# Designing a nanobody against aspartate racemase

The target was an aspartate racemase from Micrococcaceae, an enzyme that interconverts L- and D-aspartate.

Target sequence, possibly one domain of the protein: MGPLATAHFYQTIASLTAAQTDQQHLPVVIWADPRVPDRTDFLLGRGRSPVWMMAKGINALEQAGARAVAIPCNTAHAFLPELQAETPLKIVDMIRATVADAVKLHPDAKCIGILGTRGTRRARLYETAAAEIGLGVRHVSEHDQRTMVDEAIRLVKQGEPLDKAVQLIRAAAETLQRDGADIAIAACTEIPLITNQAAQVLPIMDSVTSLATACIREFGFEVAGL

The site comprised an exposed strand, the helices and loops around it, and the C-terminal tail. The nanobody's CDR3 lay along the strand, while CDR1, CDR2 and part of the framework surrounded the tail.

Starting nanobody: QVQLVESGGGLVQAGDSLRLSCAASGRTSEIKTVAWFRQAPGKEREFVAAIKVVLLITYYADSVRGRFTISKDNAKNTVNLRMNSLKSEDTAIYYCAALRYPNVLPPIQEKLFNYWGQGTQVTVSS

Predicted starting complex, target first:
């Protein structure tokens, strides 16, 4: 995964954990290898499979004494069944954690909209998880995925001024609302940076924060509050 | 149960400053975000400002950006709204609200807020 995304995920866990001393924080080992092949490219029929390198990382975590694994990438969860088969460690399911949080936030929601990569869309990750609890899922059109969502992500990654990306994500949120979405999921680490206008259209949830709170609770720690 | 109580409202003249406070009691560990909303006579309630209480990330409506500051007072366990350069358009009942979920971005939709105060009147005369 990207090194900045990995660092932000750990910072999110540490910051949200209810702890007054360092010793009250979750023990963590981080395997950060940015050479893992692109997950979306592989799911679109291009490039090398990322599974072997992710499995190697999980094995390294097991050897270091980890008792559970988290992967801060929505798209990587397309490979969760293969990865889980290779390890006795529980891999915390980011997608299911996020869907569960959506129901808690908006119990009357019937449909969630997804703002994420084409790989997440192609693998039907949210559809599978949402079907277990009777939620519908919406994506923008294939054209709008490329021209709005993918383009917005590209602008954020390149360090461009965010005005255009904010407008593109708002336009995507408007399409999702029109198609019946009650909540949108920020299903990529770039999306939370550009949701200011889109949040006026639909409530938006951060999948990385849902993963972090799931990890905190997995080991009996508490999420901090006021 | 969480209870929220606003204080600090009153009558002031345009250009003046006011400071509102929101005091929380009960199961305050549930609170992940505190926000201020306001409702002018004859209008719908609107978002003013919010703070995520752990990460101290702040959000402001465009109409108040640069004039209002939301902050957390750790010693008193309160969330404050400092309102500078007040205008007659700021006249409203101001409500404190709390949200129990840390993963909303940004936390501006009133329907998501779990707990509400009774409100405090702010009146800005010209």
């Amino acid at each position: 995964m990207g090194p900045l995304a990995t660092a932000h995920f750990y910072q999110t866990i540490a910051s949200l954990t209810a702890a007054q001393t360092d010793q009250q924080h979750l023990p963590v080992v981080i395997w950060a290898d940015p050479r893992v092949p692109d997950r979306t490219d592989f799911l679109l029929g291009r490039g090398r499979s990322p599974v072997w390198m992710m499995a190697k990382g999980i094995n390294a975590l097991e050897q270091a004494g980890a008792r559970a694994v988290a992967i801060p990438c929505n798209t990587a969860h397309a490979f969760l069944p293969e990865l889980q088969a290779e390890t006795p460690l529980k891999i915390v399911d980011m997608i299911r954690a996020t869907v569960a949080d959506a129901v808690k936030l908006h119990p009357d929601a019937k449909c969630i909209g997804i703002l994420g990569t084409r790989g997440t869309r192609r693998a039907r990750l949210y559809e599978t998880a949402a079907a277990e609890i009777g939620l519908g899922v919406r994506h923008v059109s294939e054209h709008d995925q490329r021209t709005m969502v993918d383009e917005a992500i590209r602008l954020v990654k390149q360090g461009e001024p965010l005005d255009k990306a904010v407008q593109l994500i708002r336009a995507a949120a408007e399409t999702l609302q029109r198609d019946g979405a009650d909540i949108a999921i920020a299903a990529c680490t770039e999306i939370p940076l550009i949701t200011n206008q889109a949040a006026q259209v639909l409530p938006i949830m951060d999948s990385v924060t849902s993963l972090a709170t799931a990890c905190i609770r997995e080991f009996g720690f508490e999420v901090a509050g006021l | 149960q969480v209870q929220l109580v606003e204080s600090g409202g009153g009558l002031v003249q345009a250009g003046d400053s006011l400071r509102l406070s929101c005091a929380a009691s009960g199961r305050t560990s549930e609170i992940k975000t505190v926000a201020w909303f306001r409702q002018a006579p004859g209008k719908e309630r609107e978002f003013v400002a919010a703070i995520k209480v752990v990460l101290l990330i702040t959000y402001y409506a465009d109409s108040v950006r640069g004039r209002f500051t939301i902050s957390k007072d750790n010693a008193k366990n309160t969330v404050n709204l400092r309102m500078n350069s007040l205008k007659s358009e700021d006249t409203a009942i101001y409500y404190c609200a709390a949200l129990r979920y840390p993963n909303v971005l940004p936390p501006i939709q009133e329907k998501l807020f779990n707990y509400w105060g009774q409100g405090t009147q702010v009146t800005v005369s010209s």

All structures and binding effects here are model predictions, and experiments might show otherwise. Residues are numbered sequentially along each chain, without an antibody numbering scheme. Each mutant was compared with the best design so far, called the parent.

## The CDR2 tip and the CDR3 surface

L55E, in CDR2, gave a large predicted loss. The leucine had rested against target S15, and with glutamate the nanobody could not be placed reliably. That small contact did little to explain so large an effect.

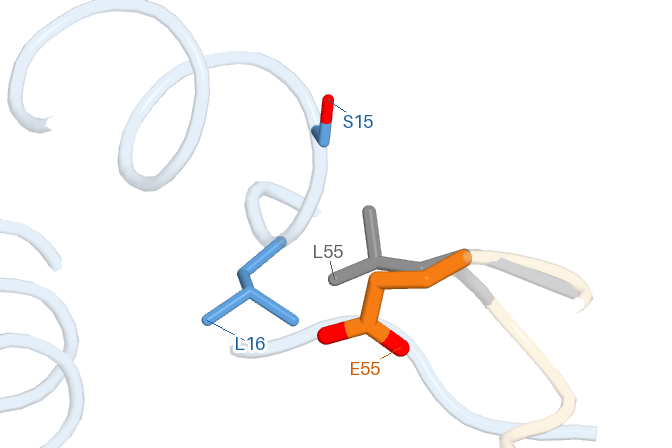
L55E is overlaid on the parent's pose near target S15 and L16, with the old side chain gray, the new one orange and target residues blue. In every panel, a dashed line is a polar contact in that particular model; the text counts only contacts that most of the models share.

V54I/Y101V came out far behind in the prediction. In CDR2, V54 had packed against target A224 and G225; in CDR3, Y101 had lain on target K104 and L105 and hydrogen-bonded to the K104 backbone. No dependable complex emerged, and the effects of enlarging one side chain and shrinking the other could not be separated.

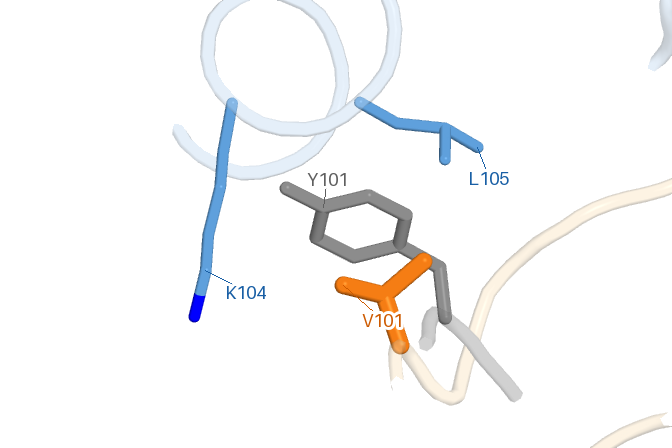
Y101V is shown beside target K104 and L105.

V54L/P102S was computed to be strongly unfavorable. In the parent, V54 met the target's tail and P102 in CDR3 met target T209, but the mutant's placement was uncertain. Leucine may have fitted poorly, or losing proline may have loosened the loop.

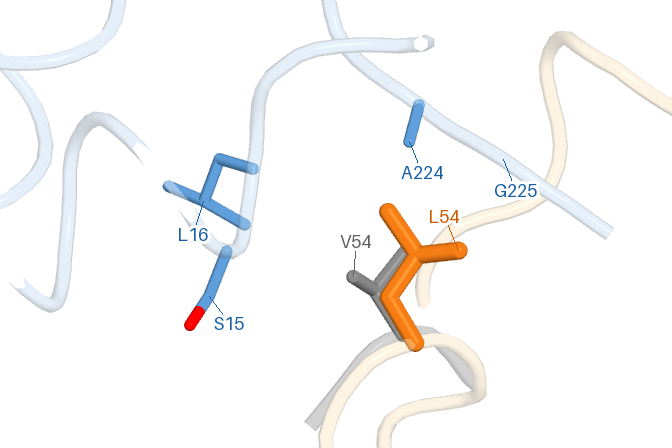
V54L is overlaid on the parent's pose near target S15, L16, A224 and G225.

## Around the target's tail

I31F, in CDR1, brought a large predicted loss. I31 had packed against target L226 and shared a backbone hydrogen bond with it. The mutant had no convincing binding mode, perhaps because an aromatic ring crowded a spot also occupied by binder V53, K72 and N77.

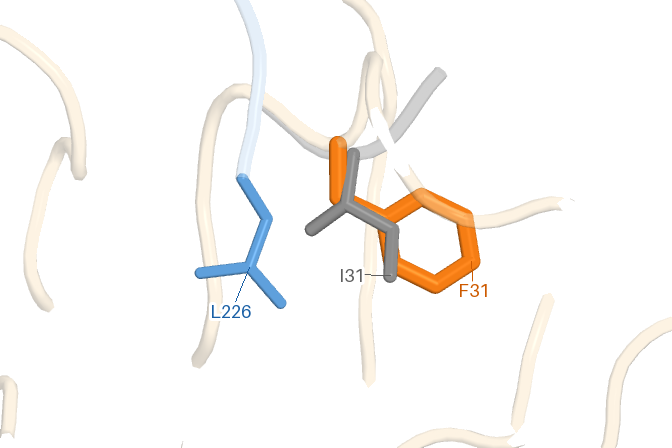
I31F is overlaid on the parent's pose beside target L226.

T28N/V54I fell far behind in the prediction. T28 in CDR1 had made a backbone hydrogen bond to target L226, and V54 had touched the tail just before it. Again no reliable complex formed. Every mutant with a larger aliphatic residue at 54 had now fared badly, hinting at limited room, although each carried a second mutation. The starting design remained the parent.

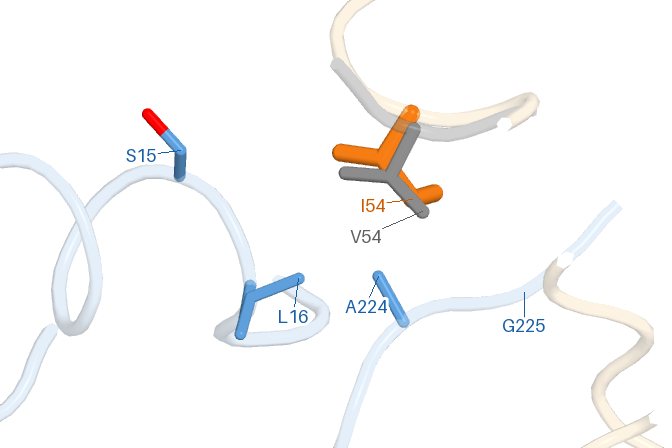
V54I is overlaid on the parent's pose near target S15, L16, A224 and G225.

## CDR3 along the strand and its helices

V104I/P106N produced a predicted gain and became the parent. Isoleucine kept valine's packing against target L105. P106 had only grazed the target, whereas N106 hydrogen-bonded to target T195 and packed against N196 and A199. Binder Q109 also gained contact with target L202. An amide plausibly suited this partly polar helix better than proline, which cannot donate a hydrogen bond, though neither mutation was tested alone.

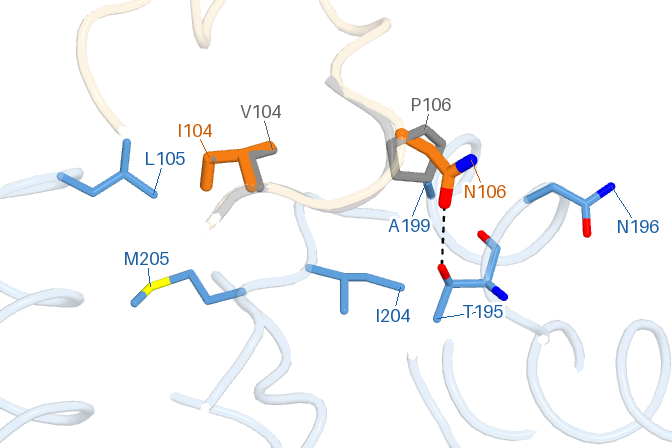
V104I and P106N are shown with target L105, T195, N196, A199, I204 and M205.

Y101N left the prediction essentially unchanged and was not kept. Asparagine still touched target L105 but gave up both the packing and the hydrogen bond with target K104, suggesting that those contacts were dispensable.

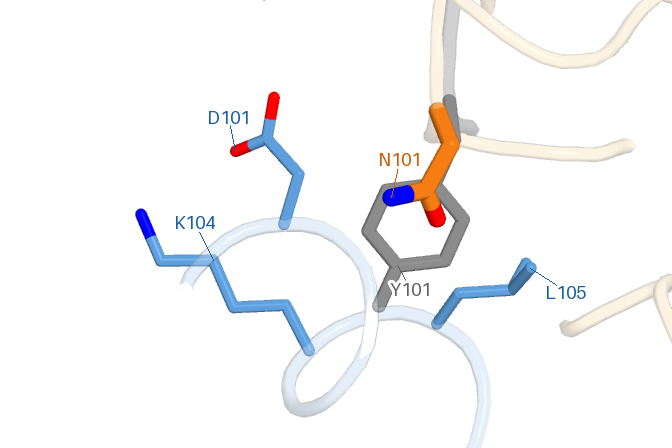
Y101N is shown beside target D101, K104 and L105.

N103I was computed to be highly unfavorable. N103 had hydrogen-bonded to target D101 and S210, paired its backbone with target D206 and packed against T209. With isoleucine, the nanobody lacked a trustworthy placement. A hydrocarbon side chain probably left the target's carboxylate and hydroxyl without a partner.

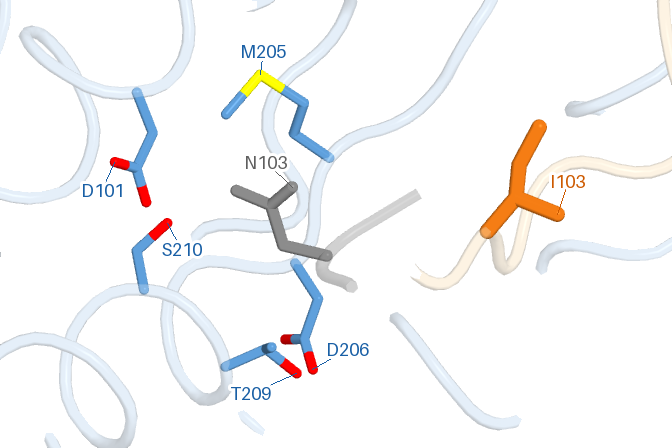
N103I is overlaid on the parent's pose among target D101, M205, D206, T209 and S210.

## CDR1 and CDR2 beside the tail

S29H/V53L came out behind in the prediction. Histidine at 29, like serine, only brushed the tail. V53 had packed against target G225 and L226, but leucine kept only L226. Binder V54 also lost target G225, and framework K72 lost L226, so the added bulk may have shifted the tail.

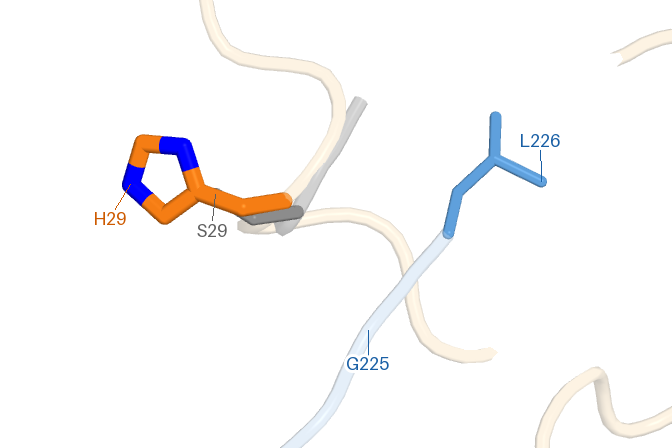
S29H is shown near target G225 and L226.

V54D/I104V was computed to be about neutral, and the parent stayed. Aspartate gave up valine's packing on the tail and only skimmed target S15, L16 and A224. V104 still met target L105, while the binder's own L105 gained contact with target M205. Unless the mutations offset each other, neither packing at 54 nor isoleucine at 104 mattered much, which pointed tentatively to P106N as the source of the earlier gain.

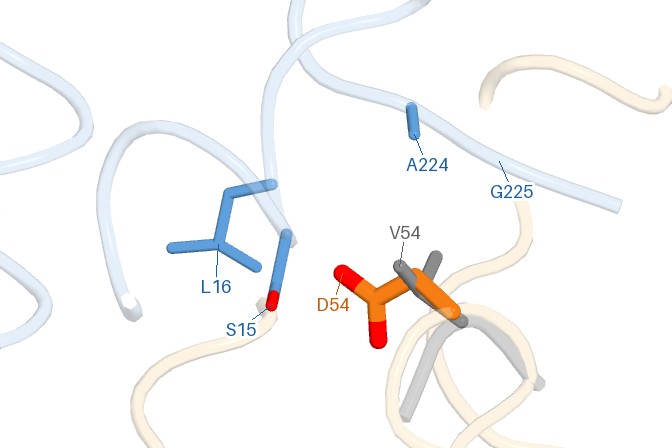
V54D is shown with target S15, L16, A224 and G225.

With I31S, the predicted loss was large. Serine retained both the backbone hydrogen bond and contact with target L226, but binder V53 and V54 lost target G225, and N77 lost L226. Together with I31F, this suggested that isoleucine's size and shape helped seat the tail against its other partners.

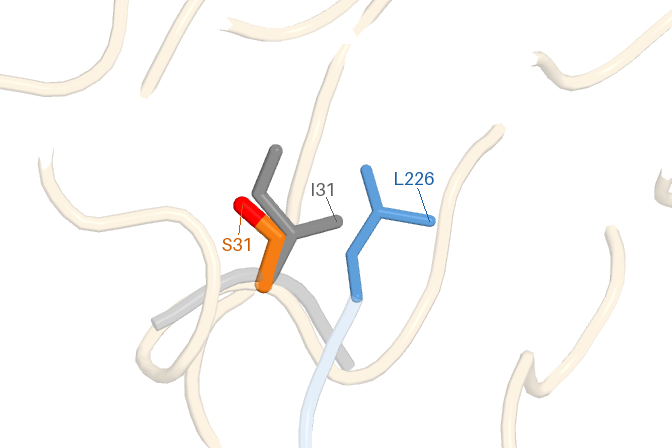
I31S is shown beside target L226.

## CDR3 and the loop before the strand

Y101F/Q109L came out ahead in the prediction and was carried forward. Phenylalanine preserved packing on target K104 and L105 without tyrosine's hydrogen bond. L109 gave up glutamine's hydrogen bond to the target A199 backbone, kept target L202 and P203, and added Q200. Leucine plausibly suited this largely nonpolar loop, but the credit could not be divided between the mutations.

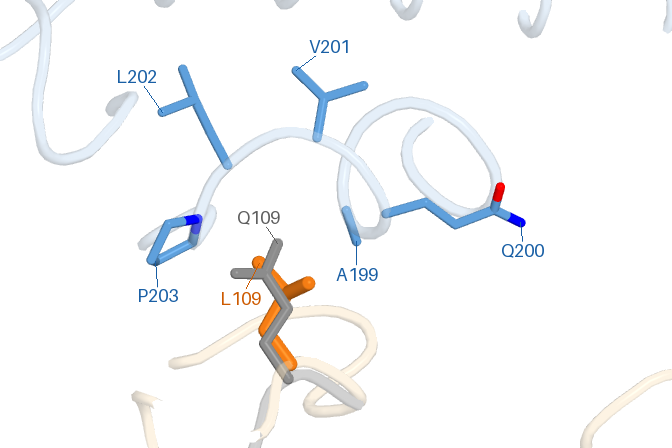
Q109L is shown along target A199 through P203.

T28E/L109S was computed to be unfavorable. Glutamate lost threonine's backbone hydrogen bond and packing with target L226, while serine made no lasting contact where leucine had covered target Q200, L202 and P203. Binder I108 and K111 also lost target A199 and P203, respectively. Either patch could have accounted for the result.

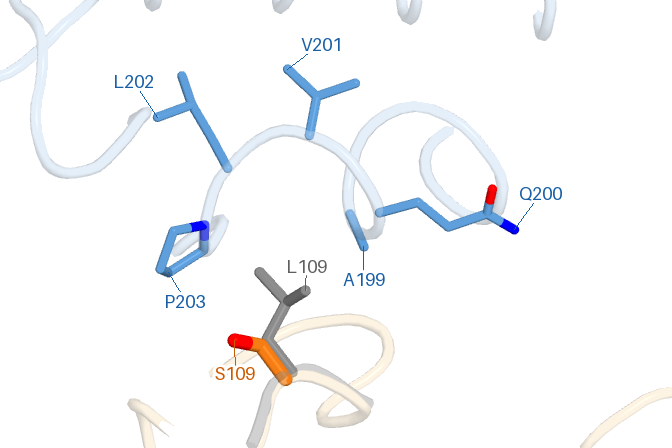
L109S is shown along target A199 through P203.

F101W/L105Y led to a large predicted loss. F101 had rested on target K104 and L105. Binder L105 had packed among target P192, I204 and D206 and paired its backbone with I204. The mutant could not be positioned with confidence. Tyrosine may have been too bulky beside the strand, although tryptophan could also have contributed.

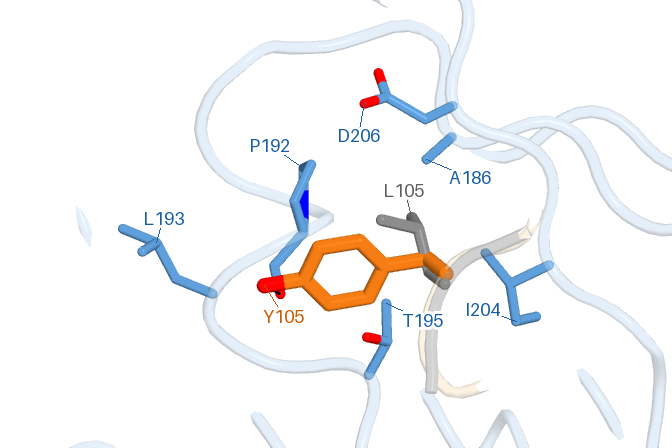
Binder L105Y is shown among target A186, P192, L193, T195, I204 and D206.

## CDR2 and the N-terminal helix

L55E, made on the current parent, gave a predicted gain and was kept. Leucine's packing on target S15 gave way to a glancing contact with target L16, which did not explain the improvement. The same mutation had caused a large predicted loss in the starting design. The two parents differed only in CDR3, so its altered contacts may have let the complex accommodate a charged residue at the edge.

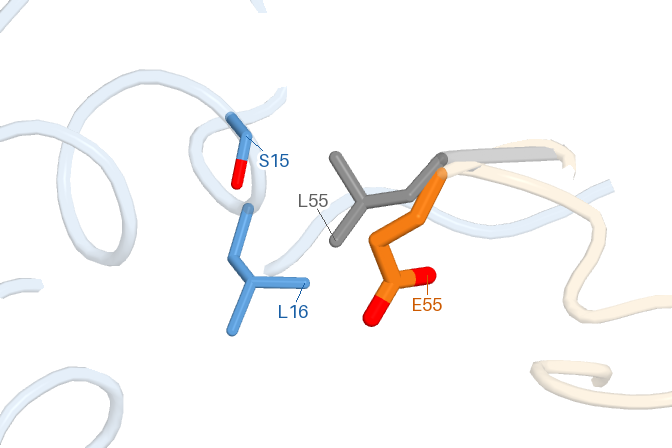
L55E is shown near target S15 and L16.

E55Y came out behind this new parent in the prediction. Tyrosine packed against target S15 and L16, where glutamate had hardly touched, but binder V54 lost target G225. Extra contact with the helix may have come at the expense of the tail.

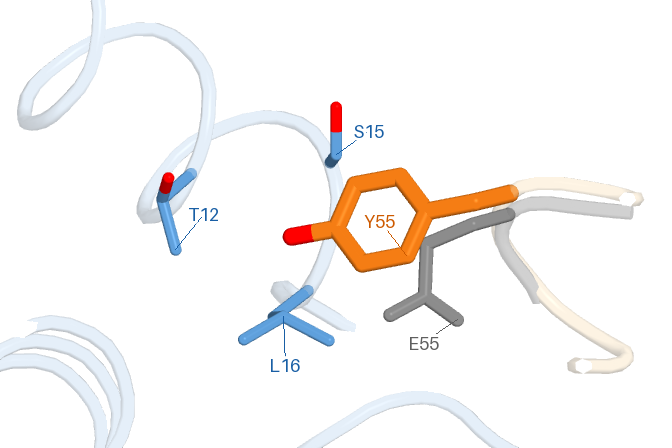
E55Y is shown beside target T12, S15 and L16.

## CDR3 between the helices

F101R/N103S was computed to be strongly unfavorable. Arginine kept the packing on target K104 and L105 but brought a positive charge near target R217. Serine retained the hydrogen bonds to target D101 and D206 and contact with T209, yet lost the S210 bond and M205 packing. Binder I104 lost target M205 as well. Charge repulsion and serine's shorter reach were both plausible causes.

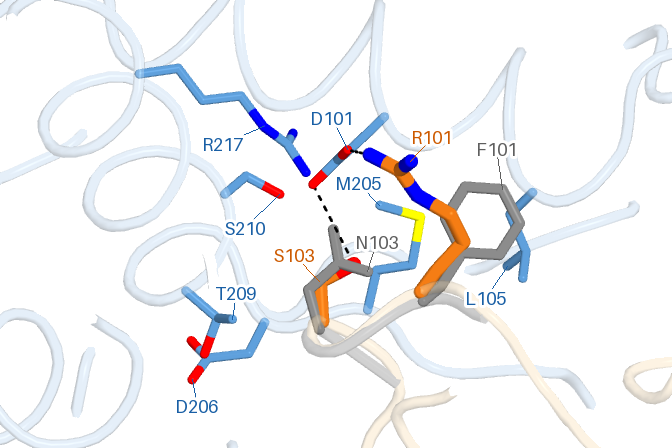
F101R and N103S are shown with target D101, L105, M205, D206, T209, S210 and R217.

## The whole interface

The best design carried L55E/Y101F/V104I/P106N/Q109L. It came out far ahead of the start in the prediction, with a confidently modelled interface.

Final nanobody: QVQLVESGGGLVQAGDSLRLSCAASGRTSEIKTVAWFRQAPGKEREFVAAIKVVELITYYADSVRGRFTISKDNAKNTVNLRMNSLKSEDTAIYYCAALRFPNILNPILEKLFNYWGQGTQVTVSS

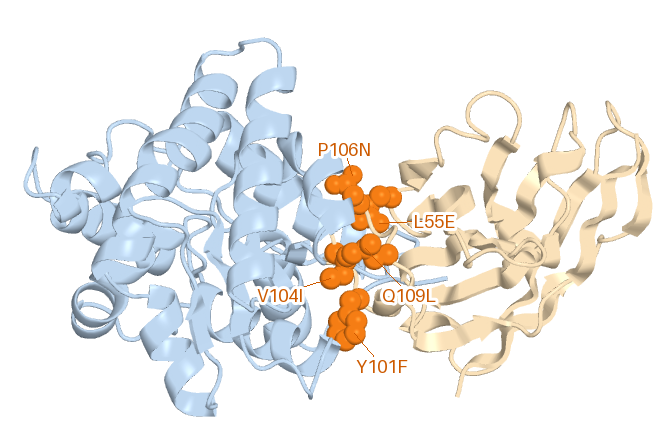
The final complex is shown with the target pale blue, the binder pale orange and side chains that differ from the start as orange spheres.

The predictions favored a CDR3 whose backbone paired with the target strand through binder N103 and L105. Asparagine at 103 reached both target D101 and S210, and leucine at 105 fitted beside target P192. The favored designs also had a hydrogen-bonding asparagine at 106 and a nonpolar leucine at 109, though each arrived with a second mutation. Binder position 104 accepted valine or isoleucine, and 101 accepted tyrosine, phenylalanine or asparagine.

At the tail, the predictions favored binder I31 against target L226, supported by T28, V53 and framework K72 and N77. Position 54 accepted valine or aspartate, and glutamate at 55 was favored only after CDR3 had changed.

The clearest things to avoid were a hydrophobic residue at 103, a much larger or smaller one at 31, and tyrosine at 55. Paired mutations argued more tentatively against extra bulk at 53, 54 or 105, serine at 103 or 109, and a positive charge at 101 near target R217.